Scientist: The target is RspR, a bacterial helix-turn-helix transcriptional repressor, and the binder is a 63-residue minibinder.

Target sequence: MPVSEILNKSENLAERTYRQIEELLVTLQLQPGMIVSEGDLASRFGVSRTPIREALQRLARGGLIRVMPKRGLLVTEIDIQKQLRMLELRREVERLIARRAARLASPEERQDLRRIAADMAAAGHANDQDAFTSVDRRLNRLVAECGRNEFATEAMEQVQGLSRRFWYCHQQRFADVATSSALHQALAVEIAGGDEGAAGRASDTLLDYVESFTRAVLDKS

Starting binder: SRPMTYKDLEEASKTNKEAKGLYELAKSMERHAKANKDGKYTEEMFEVFLKAVLNFKQKLLEQ

Structure prediction before any mutation:
Amino acid sequence: MPVSEILNKSENLAERTYRQIEELLVTLQLQPGMIVSEGDLASRFGVSRTPIREALQRLARGGLIRVMPKRGLLVTEIDIQKQLRMLELRREVERLIARRAARLASPEERQDLRRIAADMAAAGHANDQDAFTSVDRRLNRLVAECGRNEFATEAMEQVQGLSRRFWYCHQQRFADVATSSALHQALAVEIAGGDEGAAGRASDTLLDYVESFTRAVLDKS
Amino acid sequence: SRPMTYKDLEEASKTNKEAKGLYELAKSMERHAKANKDGKYTEEMFEVFLKAVLNFKQKLLEQ
């Protein structure tokens, strides 16, 4: 096996492991307050402990888990007030990413964005929150890649998991999948269209909706 | 009260900053739907988007 293929296989496994654990956390299959072990996760995914530890380090940096000495890995609690502070950062960084993505996306990336927009429309039409959550992850990753700013991407990684989990936790009481899907679809379409101003407005509109959602959760409406 | 319309959003956009942003986005999305050059954004999809935006704006105004 060539050295390049071996390294590529290892990177794919660690990234895949990270995504799989993140989705369990985001979709509350690993619930806030729960304590889990590296061994249980390694067994569950059929992998050695090395990719698990690497994934857990990233998840800890993103705030979804915390290492508890002698007690295992704690799934962190959801903090509504933290979400409001995170939105201040998200608004500015996501607008920057969206504007850059509109300017810099390759023709292939623009085509991918249009496919994601169609998948968002389908999720909204079916009222399918799990489909929405999956397509949202794909959209966030692609838009960050199109923005070509590794510092903005890293900043978003620090808050993205917490934000996605918070949304998933409260969406049934406080969200409308049709509205959420429509606004994410608009972001994808505007970025693919290449107009920085339009992409920035789509990002701001989406964040206005996310802020309204977050405040509704806080107010217990 | 009666559902907000696209024309209501246009009128609100003349004096309300948030309504202006929503209206400009809606106009842009309408242009994408009419162009539909890749077959990926249709007028049906725009109608779903517009209904969502109008419902959202109406809720904000009622606060």
């Amino acid at each position: 096996m060539p050295v390049s293929e071996i390294l590529n296989k290892s990177e794919n496994l660690a990234e895949r492991t990270y995504r799989q654990i993140e989705e369990l956390l985001v979709t509350l299959q690993l619930q806030p307050g729960m304590i889990v072990s590296e061994g249980d996760l390694a067994s569950r995914f059929g992998v050695s402990r090395t990719p698990i530890r690497e994934a857990l380090q990233r998840l800890a940096r993103g705030g979804l888990i915390r290492v508890m000495p002698k007690r295992g890995l704690l799934v962190t609690e959801i903090d509504i007030q933290k979400q409001l502070r995170m939105l201040e950062l998200r608004r500015e960084v996501e607008r920057l990413i969206a504007r850059r993505a509109a300017r810099l996306a390759s023709p292939e990336e623009r085509q991918d964005l249009r496919r994601i927009a169609a998948d968002m429309a389908a999720a909204g039409h079916a009222n399918d929150q799990d489909a929405f959550t999956s397509v949202d992850r794909r959209l966030n990753r692609l838009v960050a890649e199109c923005g070509r700013n590794e510092f903005a991407t890293e900043a978003m990684e620090q808050v993205q998991g917490l934000s996605r989990r918070f949304w998933y936790c409260h969406q049934q009481r406080f969200a409308d999948v049709a509205t959420s899907s429509a606004l994410h679809q608009a972001l994808a379409v505007e970025i693919a269209g290449g107009d920085e101003g339009a992409a920035g407005r789509a990002s701001d509109t989406l964040l206005d909706y996310v802020e309204s959602f977050t405040r509704a959760v806080l107010d217990k409406s | 009260s009666r559902p907000m319309t696209y024309k209501d959003l246009e009128e609100a956009s003349k004096t309300n900053k948030e309504a202006k942003g929503l209206y400009e986005l809606a106009k842009s999305m309408e242009r994408h739907a009419k162009a539909n050059k890749d077959g990926k954004y249709t007028e049906e999809m725009f109608e779903v988007f517009l209904k969502a935006v109008l419902n959202f704006k109406q809720k904000l105004l009622e606060q």

Where do they meet?

Colleague: On a mostly helical surface of the target, comprising the region around Arg114 and a stretch from Asp176 to Ser212. The binder presents its second helix, a loop and its third helix. Nothing here has been made or assayed, so all structures and binding effects are predictions. Each design is compared with the reference, the best so far.

Scientist: What does p.Tyr41Ile/p.Met45Glu do to the starting binder?

Colleague: It is predicted to destabilize the complex greatly, with no reliable pose. The binder's loop residue Tyr41 originally rests on target Gln185 and Val189, while Met45 in helix 3 grazes Ala117, Ala118, Ala121 and Gln185. Losing the ring and placing a charge beside alanines could both be costly. The starting binder remains the reference.

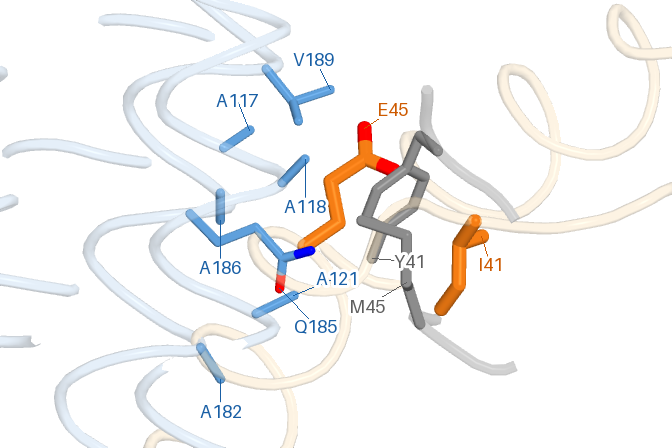
Close-up of p.Tyr41Ile/p.Met45Glu on the earlier pose near target Ala118, Gln185 and Val189, with old side chains gray, new ones orange and target residues blue. In every panel, a dashed line is a polar contact in that particular model; the text counts only contacts that most of the models share.

Scientist: What about p.Lys40Phe/p.Phe56Tyr?

Colleague: This design is predicted to stabilize the complex greatly and becomes the reference. In the binder's loop, Phe40 lies against target Arg114 as lysine did, but without the like charge. In helix 3, Tyr56 keeps target Tyr209 and trades Ser212 for Thr179, whose polarity may suit a hydroxyl. Binder Ala52 gains Ala178, though Asp38 loses its salt bridge to Arg114. Neither substitution can take sole credit.

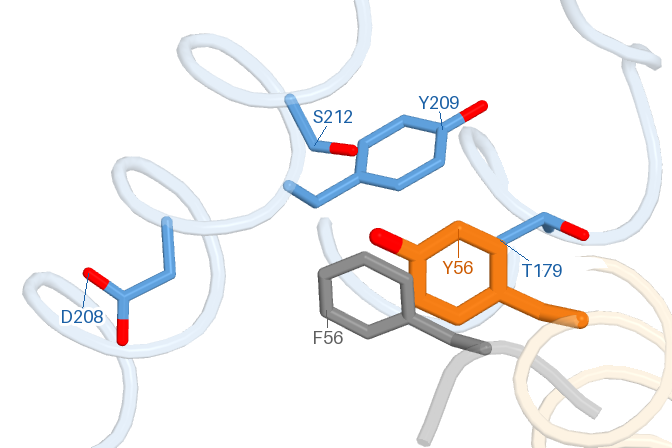
Binder p.Phe56Tyr with target Thr179, Tyr209 and Ser212.

Scientist: How does p.Gly21Tyr/p.Phe40Asp/p.Ala52Tyr/p.Tyr56Phe compare?

Colleague: A large destabilization is predicted, so the reference stands. Binder Tyr21 in helix 2 adds a hydrogen bond to target Asp204, and Tyr52 reaches Thr179 as well as Ala178. However, Asp40 touches Arg114 without forming a salt bridge, and Phe56 moves from Thr179 back to Ser212. Undoing both earlier substitutions may outweigh the added contacts.

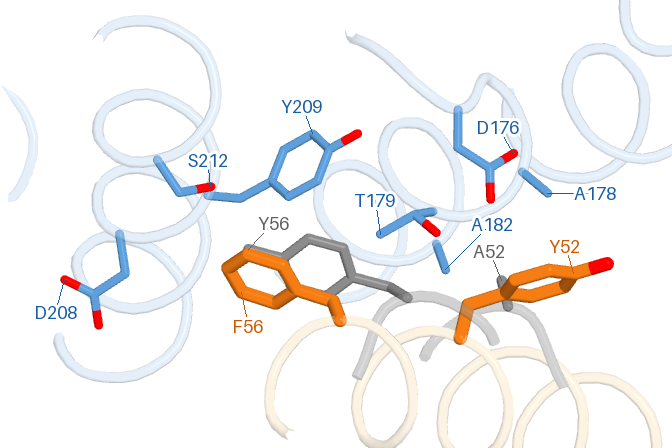
Binder p.Ala52Tyr/p.Tyr56Phe with target Ala178, Thr179 and Tyr209.

Scientist: And p.Gly21Leu/p.Phe40Tyr?

Colleague: The pair is predicted to destabilize the complex severely and is dropped. No dependable pose emerges. Binder Gly21 only brushes target Thr205, so leucine may lack room, whereas Tyr40 merely adds a hydroxyl to the ring beside Arg114.

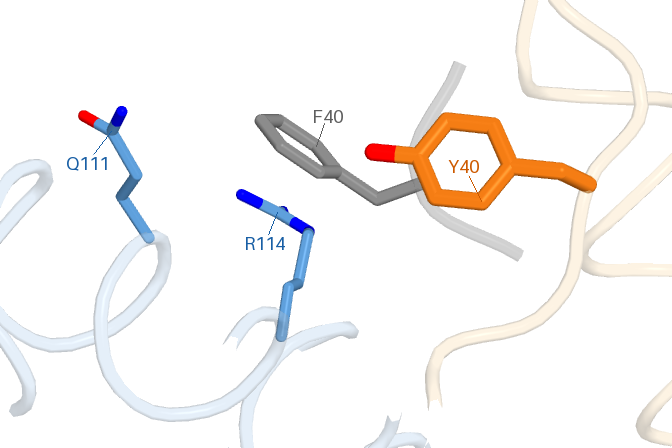
Binder p.Phe40Tyr on the earlier pose, near target Gln111 and Arg114.

Scientist: What happens with p.Glu24Arg/p.His32Phe/p.Phe40Tyr/p.Lys59Leu?

Colleague: The complex is predicted to be destabilized, and the reference stays. In binder helix 2, Arg24 brings a positive charge near target Arg201, and Phe32 keeps Val189 and gains Gly193 but cannot reproduce histidine's hydrogen bond to Glu190. Tyr40 still meets Arg114, while Leu59 in helix 3 gives up the salt bridge to Asp176. Poorer polar matching is a plausible cause.

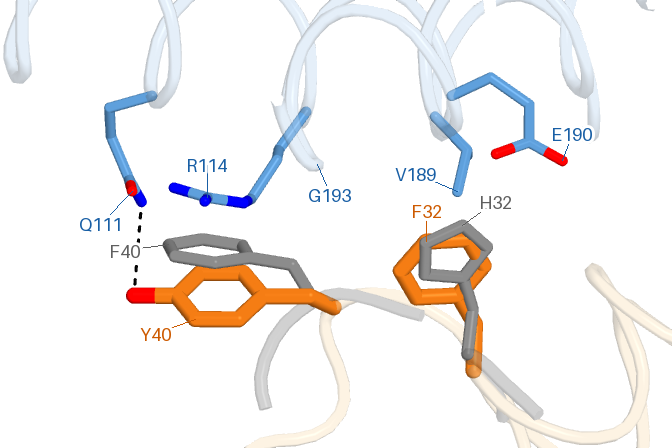
Binder p.His32Phe/p.Phe40Tyr with target Arg114, Val189 and Glu190.

Scientist: What does p.Glu24Lys/p.Met29His do?

Colleague: It is predicted to destabilize the complex sharply and is not kept. Binder His29 in helix 2 retains methionine's contacts with target Ala186, Val189 and Glu190, adding a hydrogen bond to the last. A polar ring may nevertheless suit that largely nonpolar patch poorly. Like charges also meet, with binder Lys24 against Arg201 and Glu18 near Asp208.

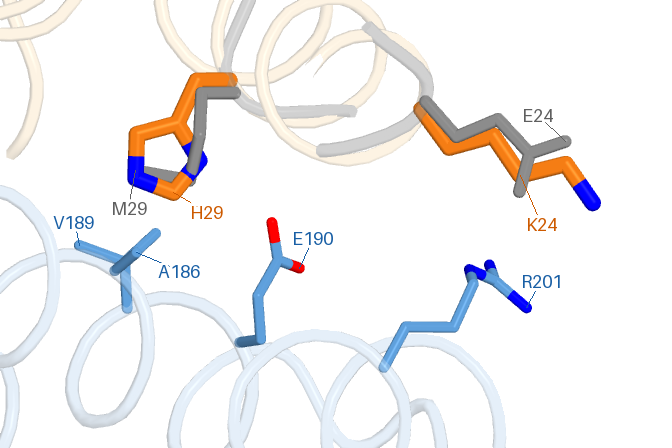
Binder p.Glu24Lys/p.Met29His with target Ala186, Val189, Glu190 and Arg201.

Scientist: How about p.Leu25Ile/p.His32Arg?

Colleague: These substitutions are predicted to destabilize the complex, so neither carries forward. Binder Leu25 in helix 2 spans target Ala186, Ala202 and Thr205, whereas isoleucine touches Arg201 and Ala202. Arg32 forms a salt bridge with Glu190 but leaves Val189, and binder Met29 loses Glu190. Even a further salt bridge, from Glu24 to Arg201, apparently fails to offset the altered packing.

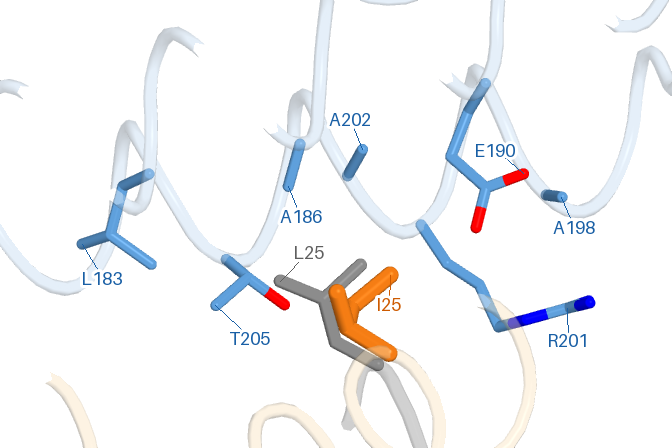
Binder p.Leu25Ile with target Ala186, Arg201, Ala202 and Thr205.

Scientist: What comes of p.Leu25Tyr/p.Phe40Tyr/p.Phe49Leu/p.Tyr56Arg?

Colleague: The prediction is strong destabilization without a trustworthy pose, and the reference holds. Binder Tyr25 may be too bulky for leucine's place. Helix 3 also loses two rings, Phe49 over target Ala182 and Ala186, and Tyr56 against Thr179 and Tyr209. The individual effects, including that of Tyr40, cannot be separated.

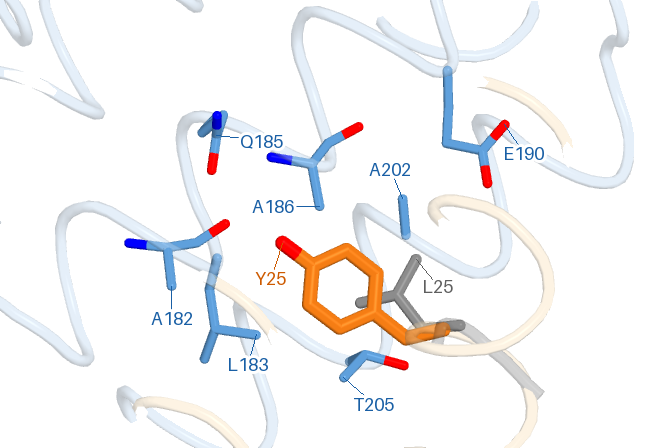
Binder p.Leu25Tyr on the earlier pose, near target Ala186, Ala202 and Thr205.

Scientist: And p.Arg31Lys/p.Glu47Lys/p.Val48Pro/p.Lys59Arg?

Colleague: This set is predicted to stabilize the complex, and all four substitutions enter the reference. Binder Arg59 preserves the salt bridge to target Asp176 and adds a hydrogen bond to Thr179, as its branched tip can serve two partners. That may explain the gain, but it isn't isolated. Positions 31, 47 and 48 make no lasting target contact before or after, though they could act through the fold.

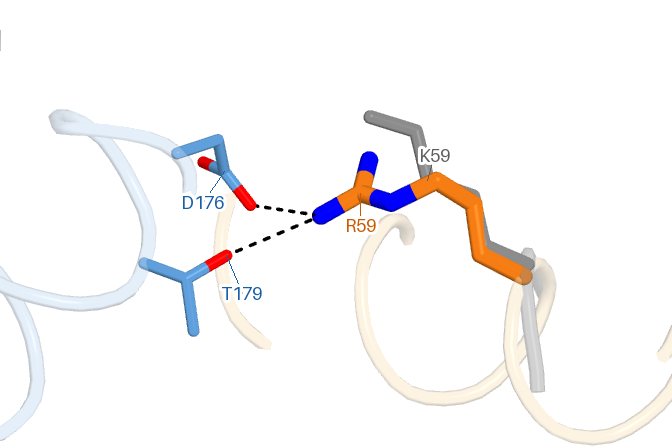
Binder p.Lys59Arg with target Asp176 and Thr179.

Scientist: What is the effect of p.Met29Gln/p.Phe40Ile?

Colleague: Destabilization is predicted, leaving the reference in place. Binder Gln29 hydrogen-bonds to target Glu190 and the backbone of Ala186, but again puts a polar group on that patch. Phe40 now spans Arg114 and Val189, whereas isoleucine keeps Arg114 and swaps Val189 for Arg115. The new hydrogen bonds may not repay the lost nonpolar cover, even with binder Asp38 regaining its salt bridge.

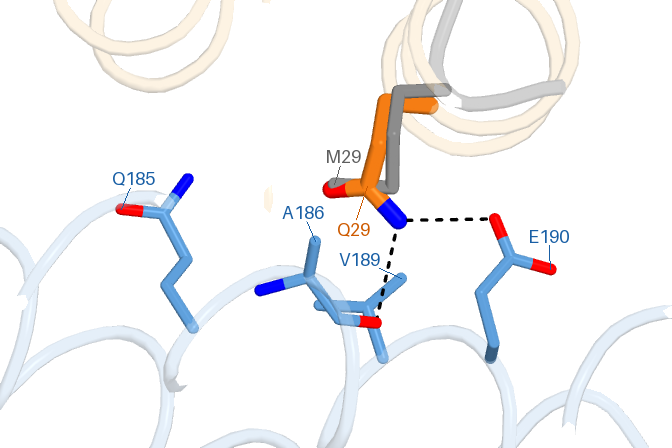
Binder p.Met29Gln with target Ala186, Val189 and Glu190.

Scientist: How does p.Gly21Ser/p.Phe40Tyr/p.Arg59Ser/p.Leu60Val fare?

Colleague: Predicted stability is essentially unchanged, so the reference is retained. Binder Tyr40 keeps target Arg114 and Val189 and adds Ala192, while Ser21 skims Thr205 and Asp208. Ser59 loses both polar links, and Val60 loses leucine's faint touch on Ser212. Either gains and losses cancel, or Arg59's bonds matter less than they appear to.

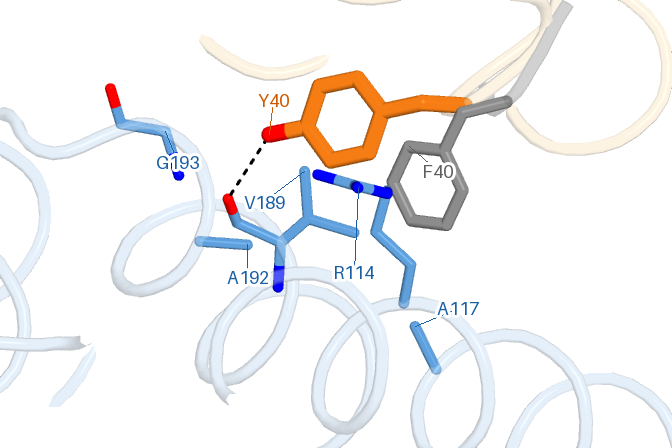
Binder p.Phe40Tyr with target Arg114, Val189 and Ala192.

Scientist: What about p.Glu18Lys/p.Phe40Ile/p.Phe49Tyr/p.Ala52Pro?

Colleague: That design is predicted to destabilize the complex heavily and is set aside. Binder Ile40 again leaves target Val189, and Lys18 hardly reaches Asp208. Tyr49 stays on Ala182 and Ala186, which offer its hydroxyl no side-chain partner. Pro52 adds a backbone hydrogen bond to Thr179 but may distort helix 3, and Arg59 loses its own bond to that threonine.

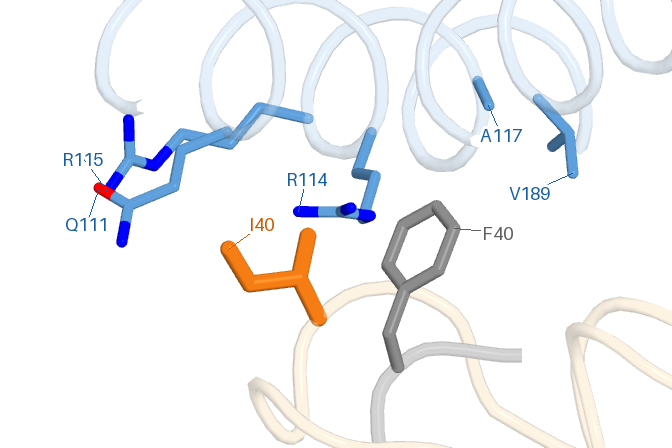
Binder p.Phe40Ile with target Gln111, Arg114, Arg115 and Val189.

Scientist: And p.Phe40Asp/p.Phe49Gly/p.Ala52Ile/p.Tyr56Leu?

Colleague: The complex is predicted to be greatly destabilized, with no credible pose, so the reference stays. The binder loses the rings facing target Arg114, Ala182 and Tyr209, probably sacrificing much of its packing. Gly49 could also loosen helix 3, and Ile52 may crowd Ala178.

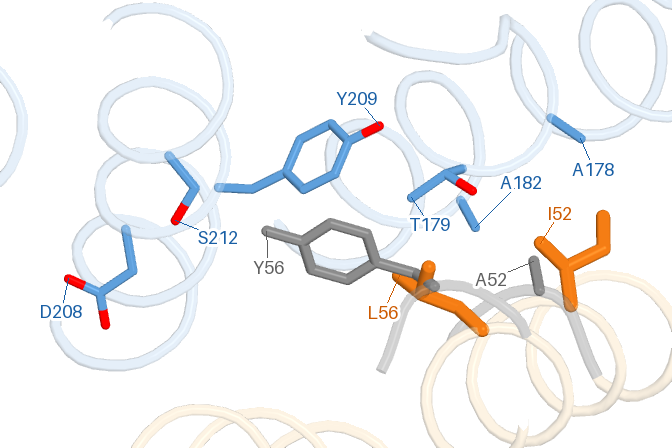
Binder p.Ala52Ile/p.Tyr56Leu with target Ala178, Thr179 and Tyr209.

Scientist: What does p.Gly21Ser/p.Glu24Phe/p.Leu25Phe/p.Phe49Leu give?

Colleague: A large predicted destabilization, and it is not adopted. Binder Phe24 leans on target Arg201, which Ser21 just touches. Phe25 adds Leu183 and Arg201 to leucine's contacts, and Leu49 also gains Leu183. Along helix 3, however, Ala52 loses Ala178, Tyr56 loses Thr179 and Arg59 loses its salt bridge. The reshaped core may be shifting that helix.

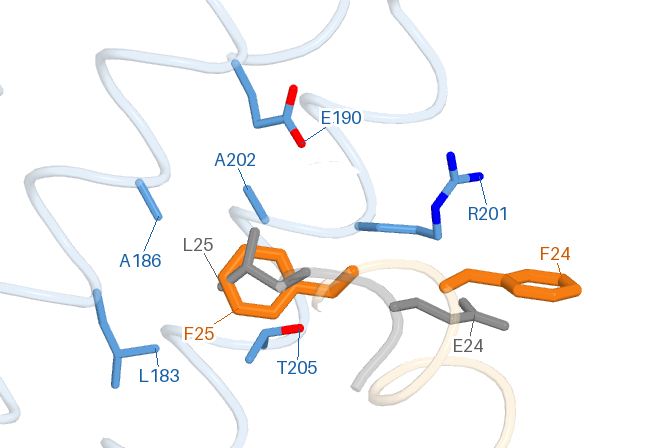
Binder p.Glu24Phe/p.Leu25Phe with target Leu183, Arg201 and Thr205.

Scientist: How about p.Leu25Val/p.Phe40Tyr?

Colleague: The pair is predicted to leave stability about level, and the reference stands. Binder Val25 retains only target Thr205, Tyr40 only Arg114, and Met29 gains Gln185. A smaller aliphatic residue seems tolerable at 25, although the contacts don't explain why so much lost packing costs so little.

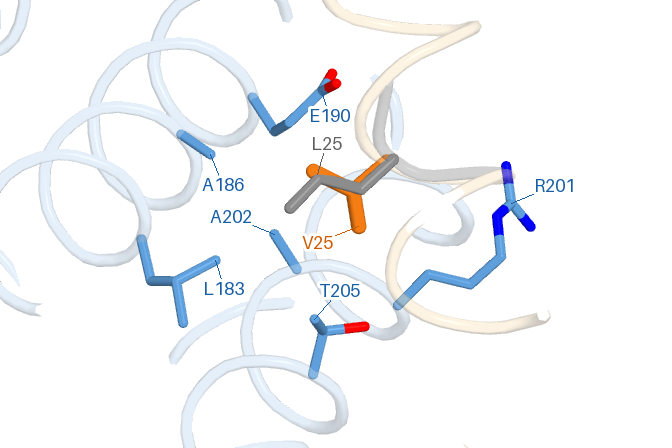
Binder p.Leu25Val with target Ala186, Ala202 and Thr205.

Scientist: What happens with p.Met29Val/p.Phe40Trp?

Colleague: No real change in stability is predicted, so the reference is kept. Binder Trp40 covers target Arg114 and Val189, as phenylalanine does. Val29 keeps Ala186 and makes a backbone hydrogen bond to Glu190 but loses Val189, while binder Leu22 leaves Thr205. Preserving an aromatic at 40 and a nonpolar residue at 29 may be enough.

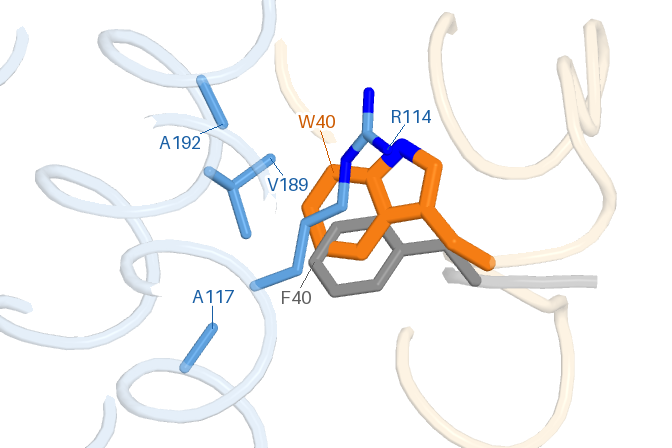
Binder p.Phe40Trp with target Arg114 and Val189.

Scientist: And p.Glu18His/p.Leu25Pro/p.Tyr41Trp/p.Arg59Lys?

Colleague: It is predicted to destabilize the complex drastically, with no convincing pose, and is discarded. Binder Pro25 may disrupt helix 2 where it faces target Ala186, Ala202 and Thr205, and Trp41 may fit poorly against Val189. His18 replaces a residue without stable target contact, and Lys59 restores the original residue, so those seem less likely causes.

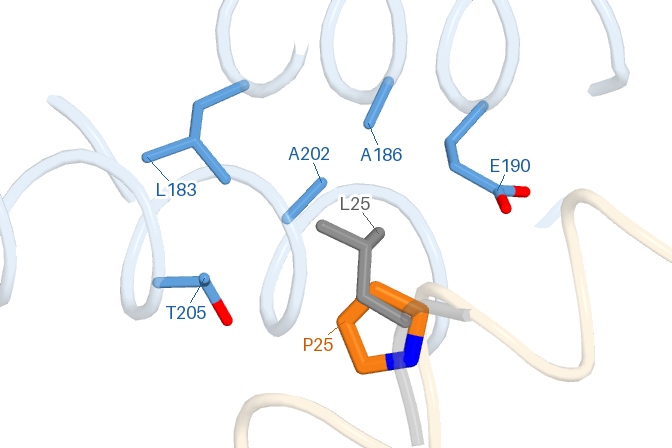
Binder p.Leu25Pro on the earlier pose, near target Ala186, Ala202 and Thr205.

Scientist: Which design comes out best overall?

Colleague: The one carrying p.Arg31Lys/p.Lys40Phe/p.Glu47Lys/p.Val48Pro/p.Phe56Tyr/p.Lys59Arg. It is predicted to form a far more stable complex than the starting binder, with a confidently modelled interface.

Final binder: SRPMTYKDLEEASKTNKEAKGLYELAKSMEKHAKANKDGFYTEEMFKPFLKAVLNYKQRLLEQ

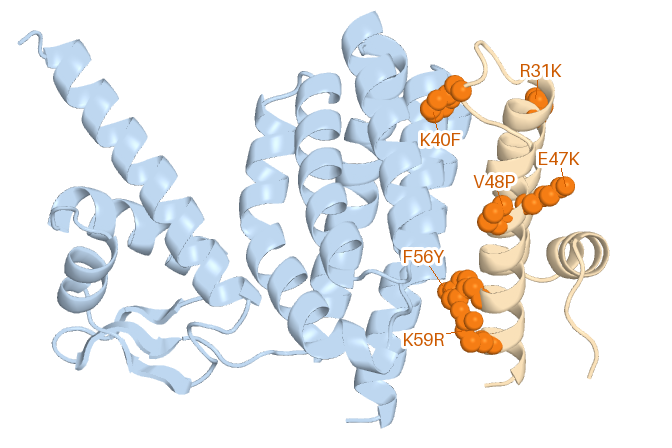
The whole final complex, with the target pale blue, the binder pale orange and side chains that differ from the start as orange spheres.

Scientist: What does this target want from a binder?

Colleague: The predictions favor a nonpolar core with polar partners at its edges, though every inference rests on combined substitutions. In binder helix 2, they favor Leu25 or valine near target Thr205, Met29 or valine on Ala186, and Ser28 and His32 hydrogen-bonding to Glu190. The loop does best with an aromatic at 40 against Arg114 and with Tyr41 on Val189. Helix 3 favors Phe49 over Ala182 and Ala186, a small residue at 52 by Ala178, and Tyr56 against Thr179 and Tyr209. Arg59 suits Asp176 but seems replaceable.

They disfavor bulk at 21, rings or proline at 25, polar side chains at 29, positive charge at 24 beside Arg201, and stripping the binder's interface of its aromatics. Extra hydrogen bonds or salt bridges are not expected to make up for disturbed packing.